The target was a nuclear transport factor 2 family protein from Rheinheimera.

Target sequence: MISLNPTIASYWHAFNRHDTEALLSCFDPEAVLLYQNQIWVGCADIQRWQHQHQQQLQLVGAAEQAGQTLVQAKAGQQVWCYMFALQDGKISRLIVEPGVAA

Starting nanobody (VHH), numbered sequentially along the chain: QVQLVESGGGLVQAGGSLRLSCAASGFSFRILAMAWYRQAPGKEREWVAAILTGGSDARYADSVKGRFTISRDNAKNTVYLQMNSLKPEDTAVYYCNVLEYVGGFLMEEYWGQGTQVTVSA

This is the structural model for those sequences.
């Protein structure tokens, strides 16, 4: 079992269930999501992003440092790195990139 | 250390234009994104526009779409905000924001001192 900050744990539960309302509640209203070469800002953008990325992800590992969290997750053969920054208990910044070894 | 130098604010009549600049210097790592925020008196700071520095993707708040354009000059580490068709509601202090990747999985954010934009009726 991977131990995660409650907000980040809720993000993964909502993401893998495709629960849009729960997912958006994890984000600051002006959260910035960097997904590869794309930028998404705010709840409307993130909702559009979520609808385009509804794969099931298996958590592989996690690390925390300086109040920021890395989660590694698999979709099929591809490892993804999710880098979370929180502010006031909400996700304020999220960077999603392919895994380093890939 | 990163320093942000903002310029281009001022007083302008409604319907007019201004161009804001924010020059970033002193960074040691990769800048991921640059953005503009604004704060009117008595209100919370709100996001206005953001742009990726590694690509050309940009996003705008609904209140400024079609009127404002964010752009960048990576050679100068400078972001611009072209503000057209200005309204009194755009009156605010405008802040530059830089998101820097500092290694591993860590991010740092930097804020400018702000530049005043005042739009008269």
């Amino acid at each position: 079992m991977i131990s995660l900050n409650p907000t980040i744990a809720s993000y993964w539960h909502a993401f893998n269930r495709h629960d849009t309302e729960a997912l958006l509640s994890c984000f600051d209203p002006e959260a910035v999501l960097l997904y590869q070469n794309q930028i998404w800002v705010g709840c409307a953008d993130i909702q559009r992003w979520q609808h385009q990325h509804q794969q099931q992800l298996q958590l592989v590992g996690a690390a925390e440092q300086a109040g920021q969290t890395l989660v590694q997750a698999k979709a099929g053969q591809q490892v993804w790195c999710y880098m979370f920054a929180l502010q006031d208990g909400k996700i304020s910044r999220l960077i999603v990139e392919p895994g380093v070894a890939a | 250390q990163v320093q942000l130098v903002e310029s281009g604010g001022g007083l302008v009549q409604a319907g007019g234009s201004l161009r804001l600049s924010c020059a970033a210097s002193g960074f040691s790592f990769r800048i991921l994104a640059m953005a503009w925020y604004r704060q009117a008196p008595g209100k919370e700071r709100e996001w206005v526009a953001a742009i990726l520095t590694g690509g050309s993707d940009a996003r705008y708040a609904d209140s400024v779409k079609g009127r404002f354009t964010i752009s960048r000059d990576n050679a100068k580490n400078t972001v611009y905000l072209q503000m057209n068709s200005l309204k009194p509601e755009d009156t605010a202090v405008y802040y530059c924001n830089v998101l820097e990747y500092v290694g591993g999985f860590l991010m740092e954010e930097y804020w400018g001192q702000g530049t005043q934009v005042t739009v008269s009726a």

All structures and binding outcomes reported here were computed, and none was measured.

## Variant 1

F105->S and L106->I changed the binder's CDR3. F105 had rested on a broad target patch of A63, E64, Q65, Q68, T69, L70 and M83, and L106 on target Q65 and Q68. In the prediction, this mutant looked like a large step backward from the starting design, which served as the baseline. No reliable pose emerged. Losing the aromatic ring was a plausible cause, although the mutations were not separated.

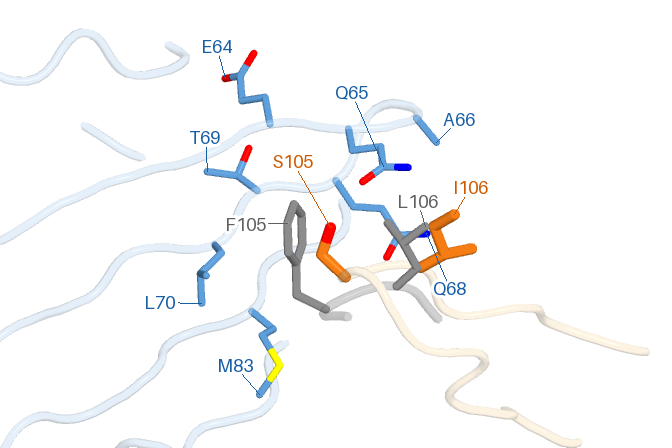
F105->S and L106->I laid onto the earlier pose near target Q65, Q68, L70 and M83, with old side chains gray, new ones orange and target residues blue. Only one of the repeated predictions is pictured each time, with dashes for its possible hydrogen bonds; the discussion ignores those that don't recur across predictions.

## Variant 2

F105->L was paired with M107->I. Binder M107 had hydrogen-bonded through its backbone to target Q68 and lain against target M83, A85, R93 and I95. The pair seemed to hurt modelled binding severely. The binder could not be placed with confidence, so any loss of fit from the smaller leucine or branched isoleucine remained conjecture.

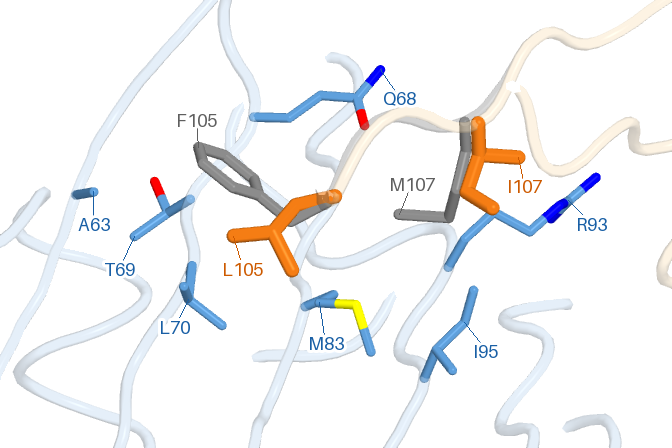
F105->L and M107->I laid onto the earlier pose near target Q68, L70, M83, R93 and I95.

## Variant 3

A50->L enlarged a CDR2 residue that had only grazed target I39 and V41, while F105->Y added a hydroxyl to the CDR3 ring. With both in the sequence, predicted affinity was much lower than the baseline's. No dependable pose was found, and either addition might have crowded the interface.

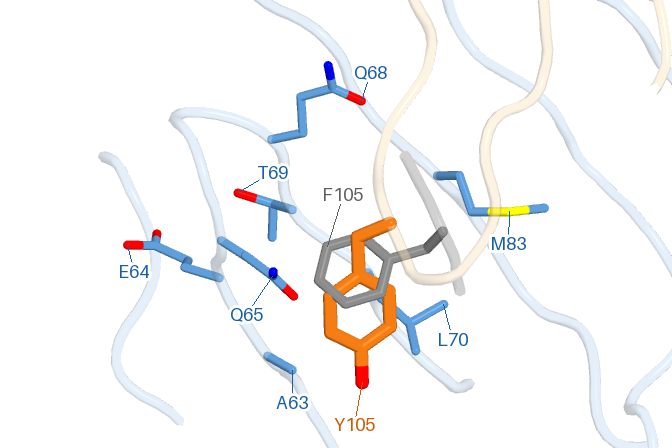
F105->Y laid onto the earlier pose near target A63, Q68, L70 and M83.

## Variant 4

A50->F introduced a ring beside target I39 and V41, and F105->L removed the one against target L70 and M83. The computed verdict was greatly reduced binding. The pose was again uncertain, leaving open whether added bulk at 50 or lost surface at 105 mattered more.

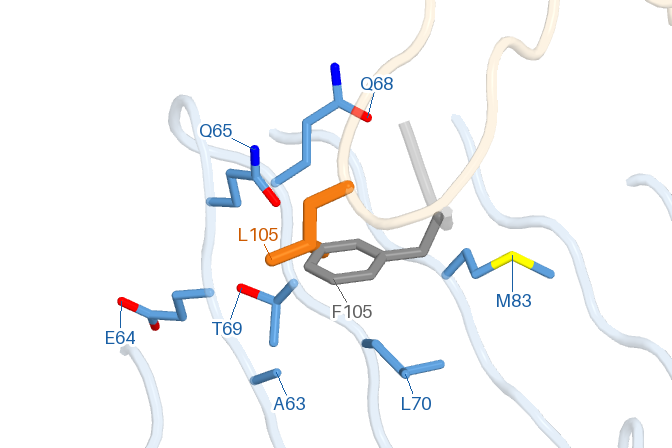
F105->L laid onto the earlier pose near target A63, Q68, L70 and M83.

## Variant 5

D57->L and R59->V replaced charged CDR2 residues that had both touched target I39 and hydrogen-bonded to its backbone. R59 had also contacted target V41 and formed a salt bridge with target D45. Predicted binding trailed far behind that of the baseline. No reliable pose remained, possibly because aliphatic side chains could supply none of these polar bonds.

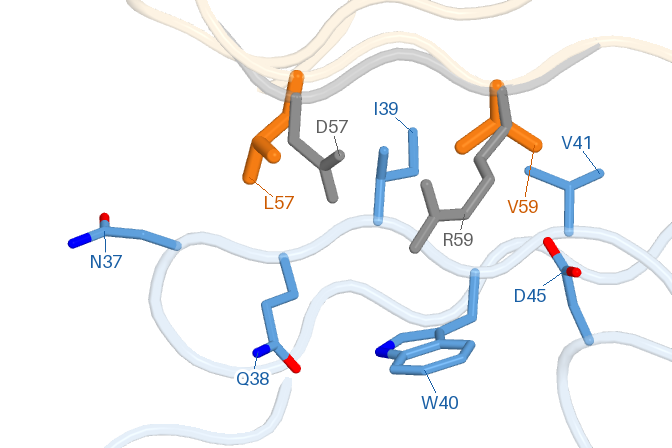
D57->L and R59->V laid onto the earlier pose near target I39, V41 and D45.

## Variant 6

L106->K placed a charge where leucine had leaned on target Q65 and Q68. The variant was expected to bind far less avidly than the baseline. K106 made no lasting contact, binder W47 lost its packing against target E30, and binder M107 lost target A85. Leucine therefore probably helped to seat the loop, whereas lysine may have preferred solvent.

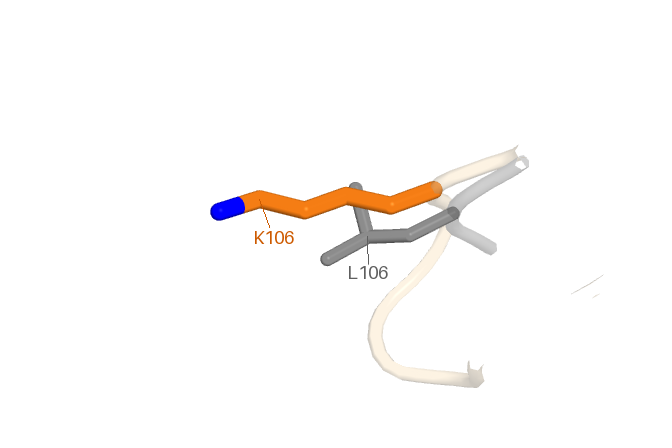
L106->K, with the old binder laid onto the new pose.

## Variant 7

F105->W enlarged the ring on the target patch around L70, and M107->L replaced the side chain against target M83, A85, R93 and I95. In the model, the mutant looked about level with the baseline, and it was not kept. W105 covered the same patch, while L107 retained only the backbone bond to target Q68 and contact with target I95. The patch apparently accepted a larger aromatic, although opposing effects could have cancelled.

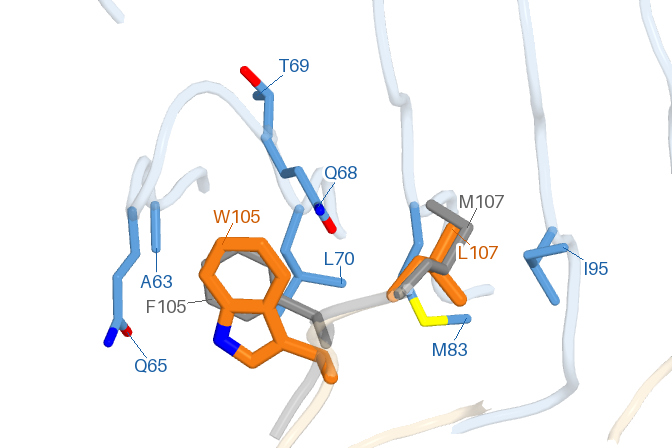
F105->W and M107->L with target Q68, L70, M83 and I95.

## Variant 8

R59->Y removed the arginine that had engaged target I39, V41 and D45. This mutation appeared to damage predicted binding badly. No trustworthy pose resulted. Together with variant 5, this suggested a need for arginine's reach and positive charge opposite target D45.

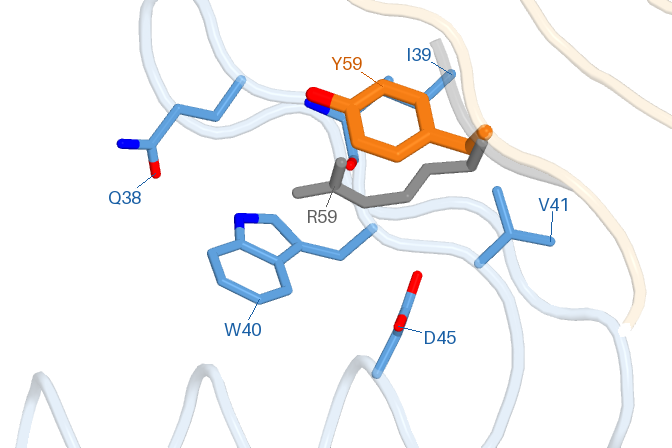
R59->Y laid onto the earlier pose near target I39, V41 and D45.

## Variant 9

R30->W altered a CDR1 residue in marginal contact with target E97. Once tryptophan was present, modelled affinity was lower than the baseline's. W30 found no stable partner, so the mutation may have given up a loose electrostatic attraction for nothing in return.

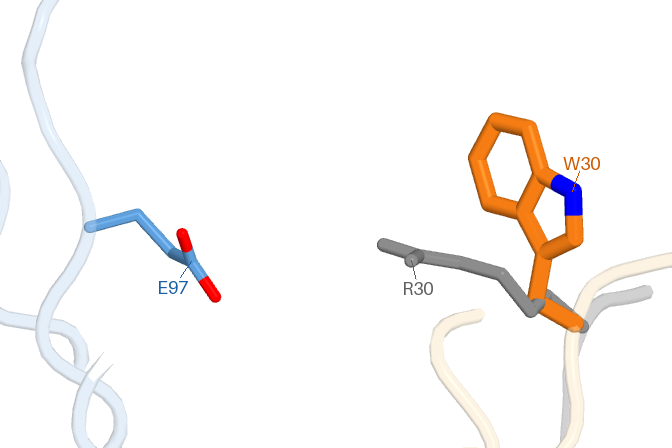
R30->W with target E97.

## Variant 10

L52->N put an amide in CDR2 where leucine had lain against target N37, Q38 and I39. The predicted verdict was improved binding, and the variant became the baseline. N52 hydrogen-bonded to the backbone of target N37, suggesting that this loop and strand edge suited a polar partner better than hydrophobic contact alone.

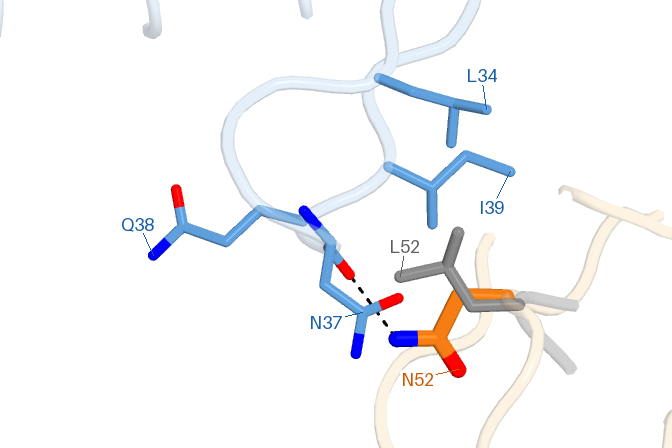
L52->N with target L34, N37, Q38 and I39.

## Variant 11

N52->D changed the residue bonded to the backbone of target N37, and T53->V changed a neighbour without steady target contact. Computed binding fell far short of the new baseline's. The pose was unresolved. Aspartate lacks asparagine's hydrogen-bond donor and might have been repelled by a backbone carbonyl, but valine could also have contributed.

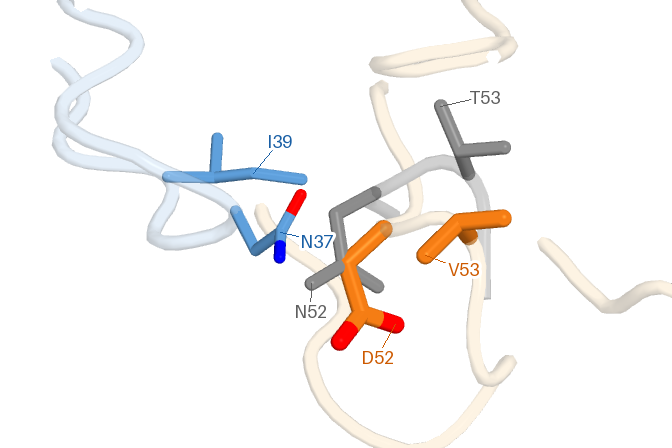
N52->D and T53->V with target N37 and I39.

## Variant 12

D57->T replaced the aspartate bonded to the backbone of target I39. The variant was predicted to bind about as well as the baseline and was not adopted. T57 exchanged the bond for packing against that residue, and binder F105 gained contacts with target A63, E64 and Q65 relative to this baseline. These changes may have offset one another, and a negative charge at 57 appeared dispensable.

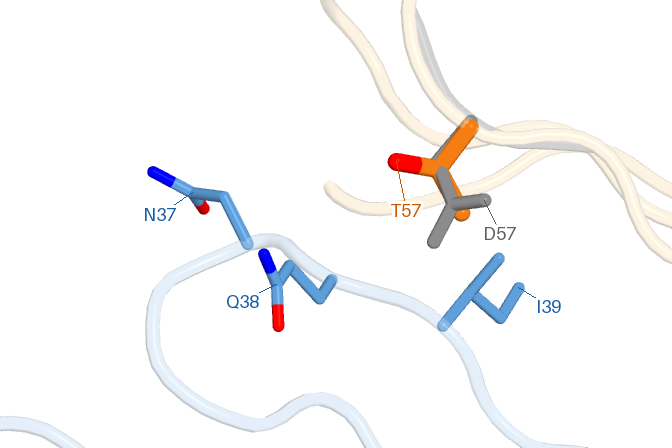
D57->T with target N37, Q38 and I39.

## Variant 13

D57->Q lengthened and neutralized the residue bonded to target I39, while E109->D shortened the CDR3 acid paired with target R93. The mutant looked like an improvement in the prediction, and both mutations entered the baseline. Q57 kept the hydrogen bond and added packing on target Q38, and D109 preserved the salt bridge. Binder T53 gained a backbone hydrogen bond to target N37, binder F105 gained target A63 and E64, and binder A33 lost target L34. A better CDR2 fit was a plausible explanation, but neither mutation could be credited alone.

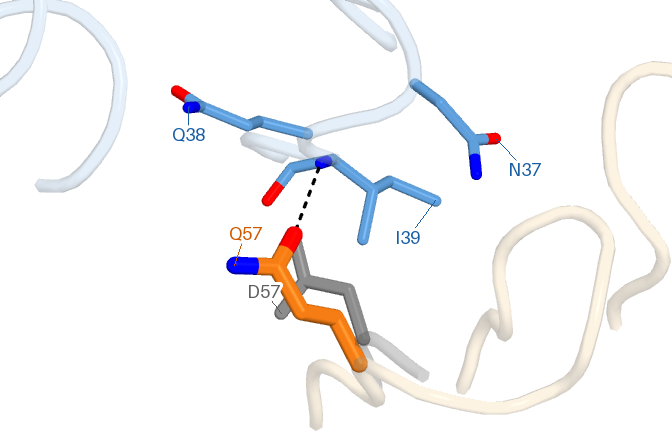
D57->Q with target N37, Q38 and I39.

## Variant 14

L99->I altered a CDR3 residue resting on target R93, and F105->L removed the ring from its broad patch. The pair seemed to weaken modelled binding relative to the new baseline. I99 added target L34, but L105 reached only target L70 and M83. Binder L32 and A33 also gained target L34, and Q57 packed on target I39, while target N37 lost its packing with binder N52 and its bond to binder T53. The losses apparently outweighed the gains.

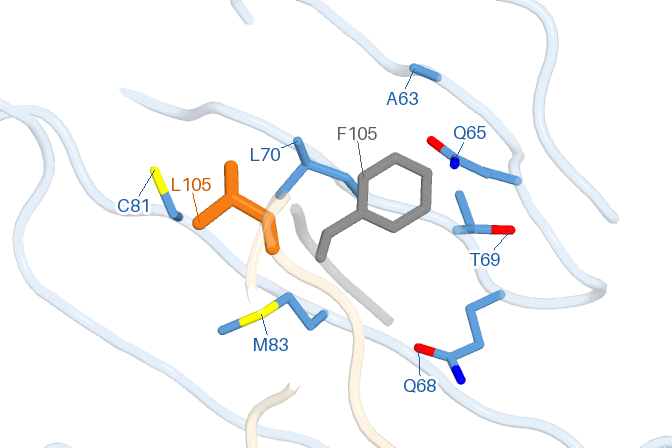
F105->L with target Q68, L70, C81 and M83.

## Variant 15

L99->I was made alone, at the position against target R93. With it in place, predicted affinity was lower than the baseline's. I99 touched target V32, L34 and R93, and binder L32 and A33 again gained target L34, but the same contacts with target N37 disappeared. Branching near the backbone may have shifted the binder at CDR2's expense. This mutation could thus have explained much of variant 14, leaving the cost of F105->L uncertain.

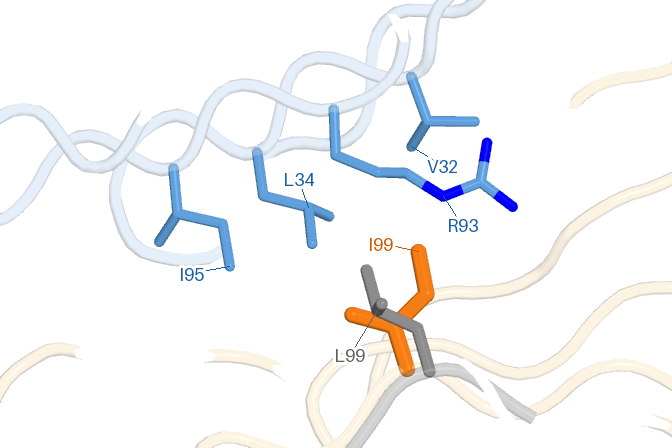
L99->I with target V32, L34, R93 and I95.

## Variant 16

A50->H put a polar ring where alanine had scarcely reached target I39 and V41. The variant was expected to bind much more weakly than the baseline. H50 contacted target V32, L34 and I39. These added contacts did not explain the decline, although crowding or burial of polar atoms might have.

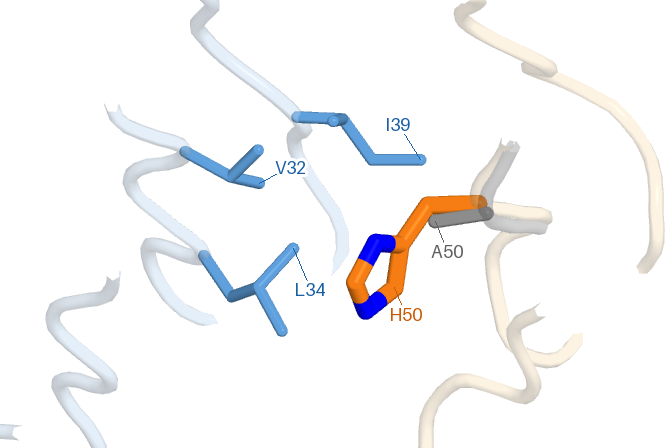
A50->H, with the old binder laid onto the new pose near target V32, L34 and I39.

## Variant 17

A50->V made a smaller, nonpolar addition beside target I39 and V41. In the model, this looked like a step backward, though a smaller one than histidine. V50 and binder Q57 both gained packing against target I39. Every variant that enlarged position 50 had fared worse, which suggested limited room there.

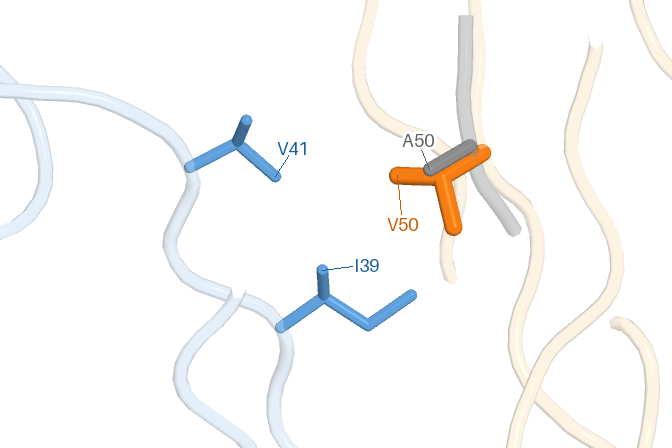
A50->V with target I39 and V41.

## Variant 18

I51->E introduced an acid at a CDR2 position that had only brushed target I39. It seemed not to matter for predicted binding, and the baseline was retained. E51 remained equally peripheral, probably because the side chain lay largely outside the interface.

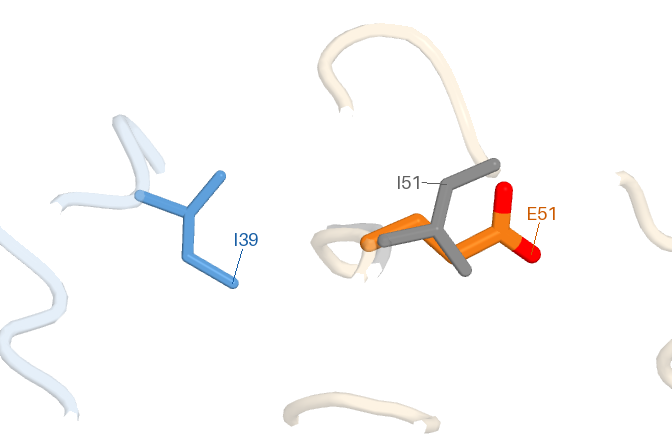
I51->E with target I39.

## Variant 19

L99->I and M107->I changed residues that had both touched target R93, with M107 also lying on target M83, A85 and I95. Modelled binding lagged far behind the baseline's. I99 made only glancing contact, while I107 kept its backbone bond to target Q68 but lost target A85. Despite some new packing elsewhere, the hydrogen bonds from binder Y37 to target R93 and binder T53 to target N37 were lost, as was binder W47's packing on target E30. The two branched residues may together have displaced the binder.

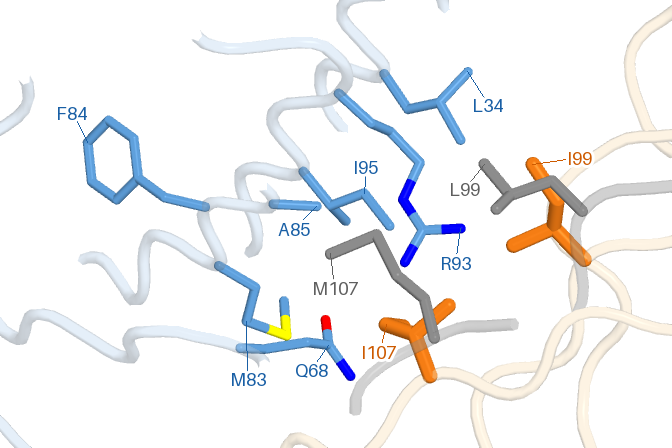
M107->I and L99->I with target L34, Q68, M83, A85, R93 and I95.

## Final design and target preferences

Variant 13 was the best design, carrying L52->N, D57->Q and E109->D. It was predicted to bind better than the starting nanobody, and its interface was modelled with confidence.

Final sequence: QVQLVESGGGLVQAGGSLRLSCAASGFSFRILAMAWYRQAPGKEREWVAAINTGGSQARYADSVKGRFTISRDNAKNTVYLQMNSLKPEDTAVYYCNVLEYVGGFLMEDYWGQGTQVTVSA

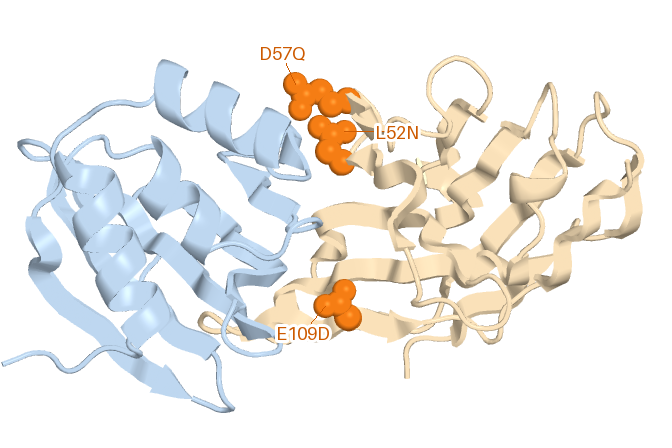
The final complex, with the target pale blue, the binder pale orange and side chains that differ from the start as orange spheres.

Along target N37 to I39, the predictions favored neutral amides able to hydrogen-bond to the backbone: binder N52 and, less certainly because it arrived with D109, Q57. Nearby, they favored a small alanine at binder position 50 and arginine at 59 opposite target D45, despite the like charge of target R48 close by.

In CDR3, they favored phenylalanine at 105 on the patch around target L70 and M83, leucine at 106 and flexible methionine at 107, with W105 and L107 tolerated as a pair. Target R93 was held by binder L99, framework Y37 and an acid at 109. Binder R30 formed a salt bridge with target E97 in the final model, and framework W47, never varied, engaged target E30 and V41.

The predictions disfavored bulk at binder position 50, aromatic replacements for R30 or R59, lysine at 106 and isoleucine at 99. Aspartate at 52, isoleucine at 107 and serine, leucine or tyrosine at 105 also fared poorly, but were seen only alongside other mutations. Overall, the predictions favored preserving the polar contacts over adding hydrophobic packing.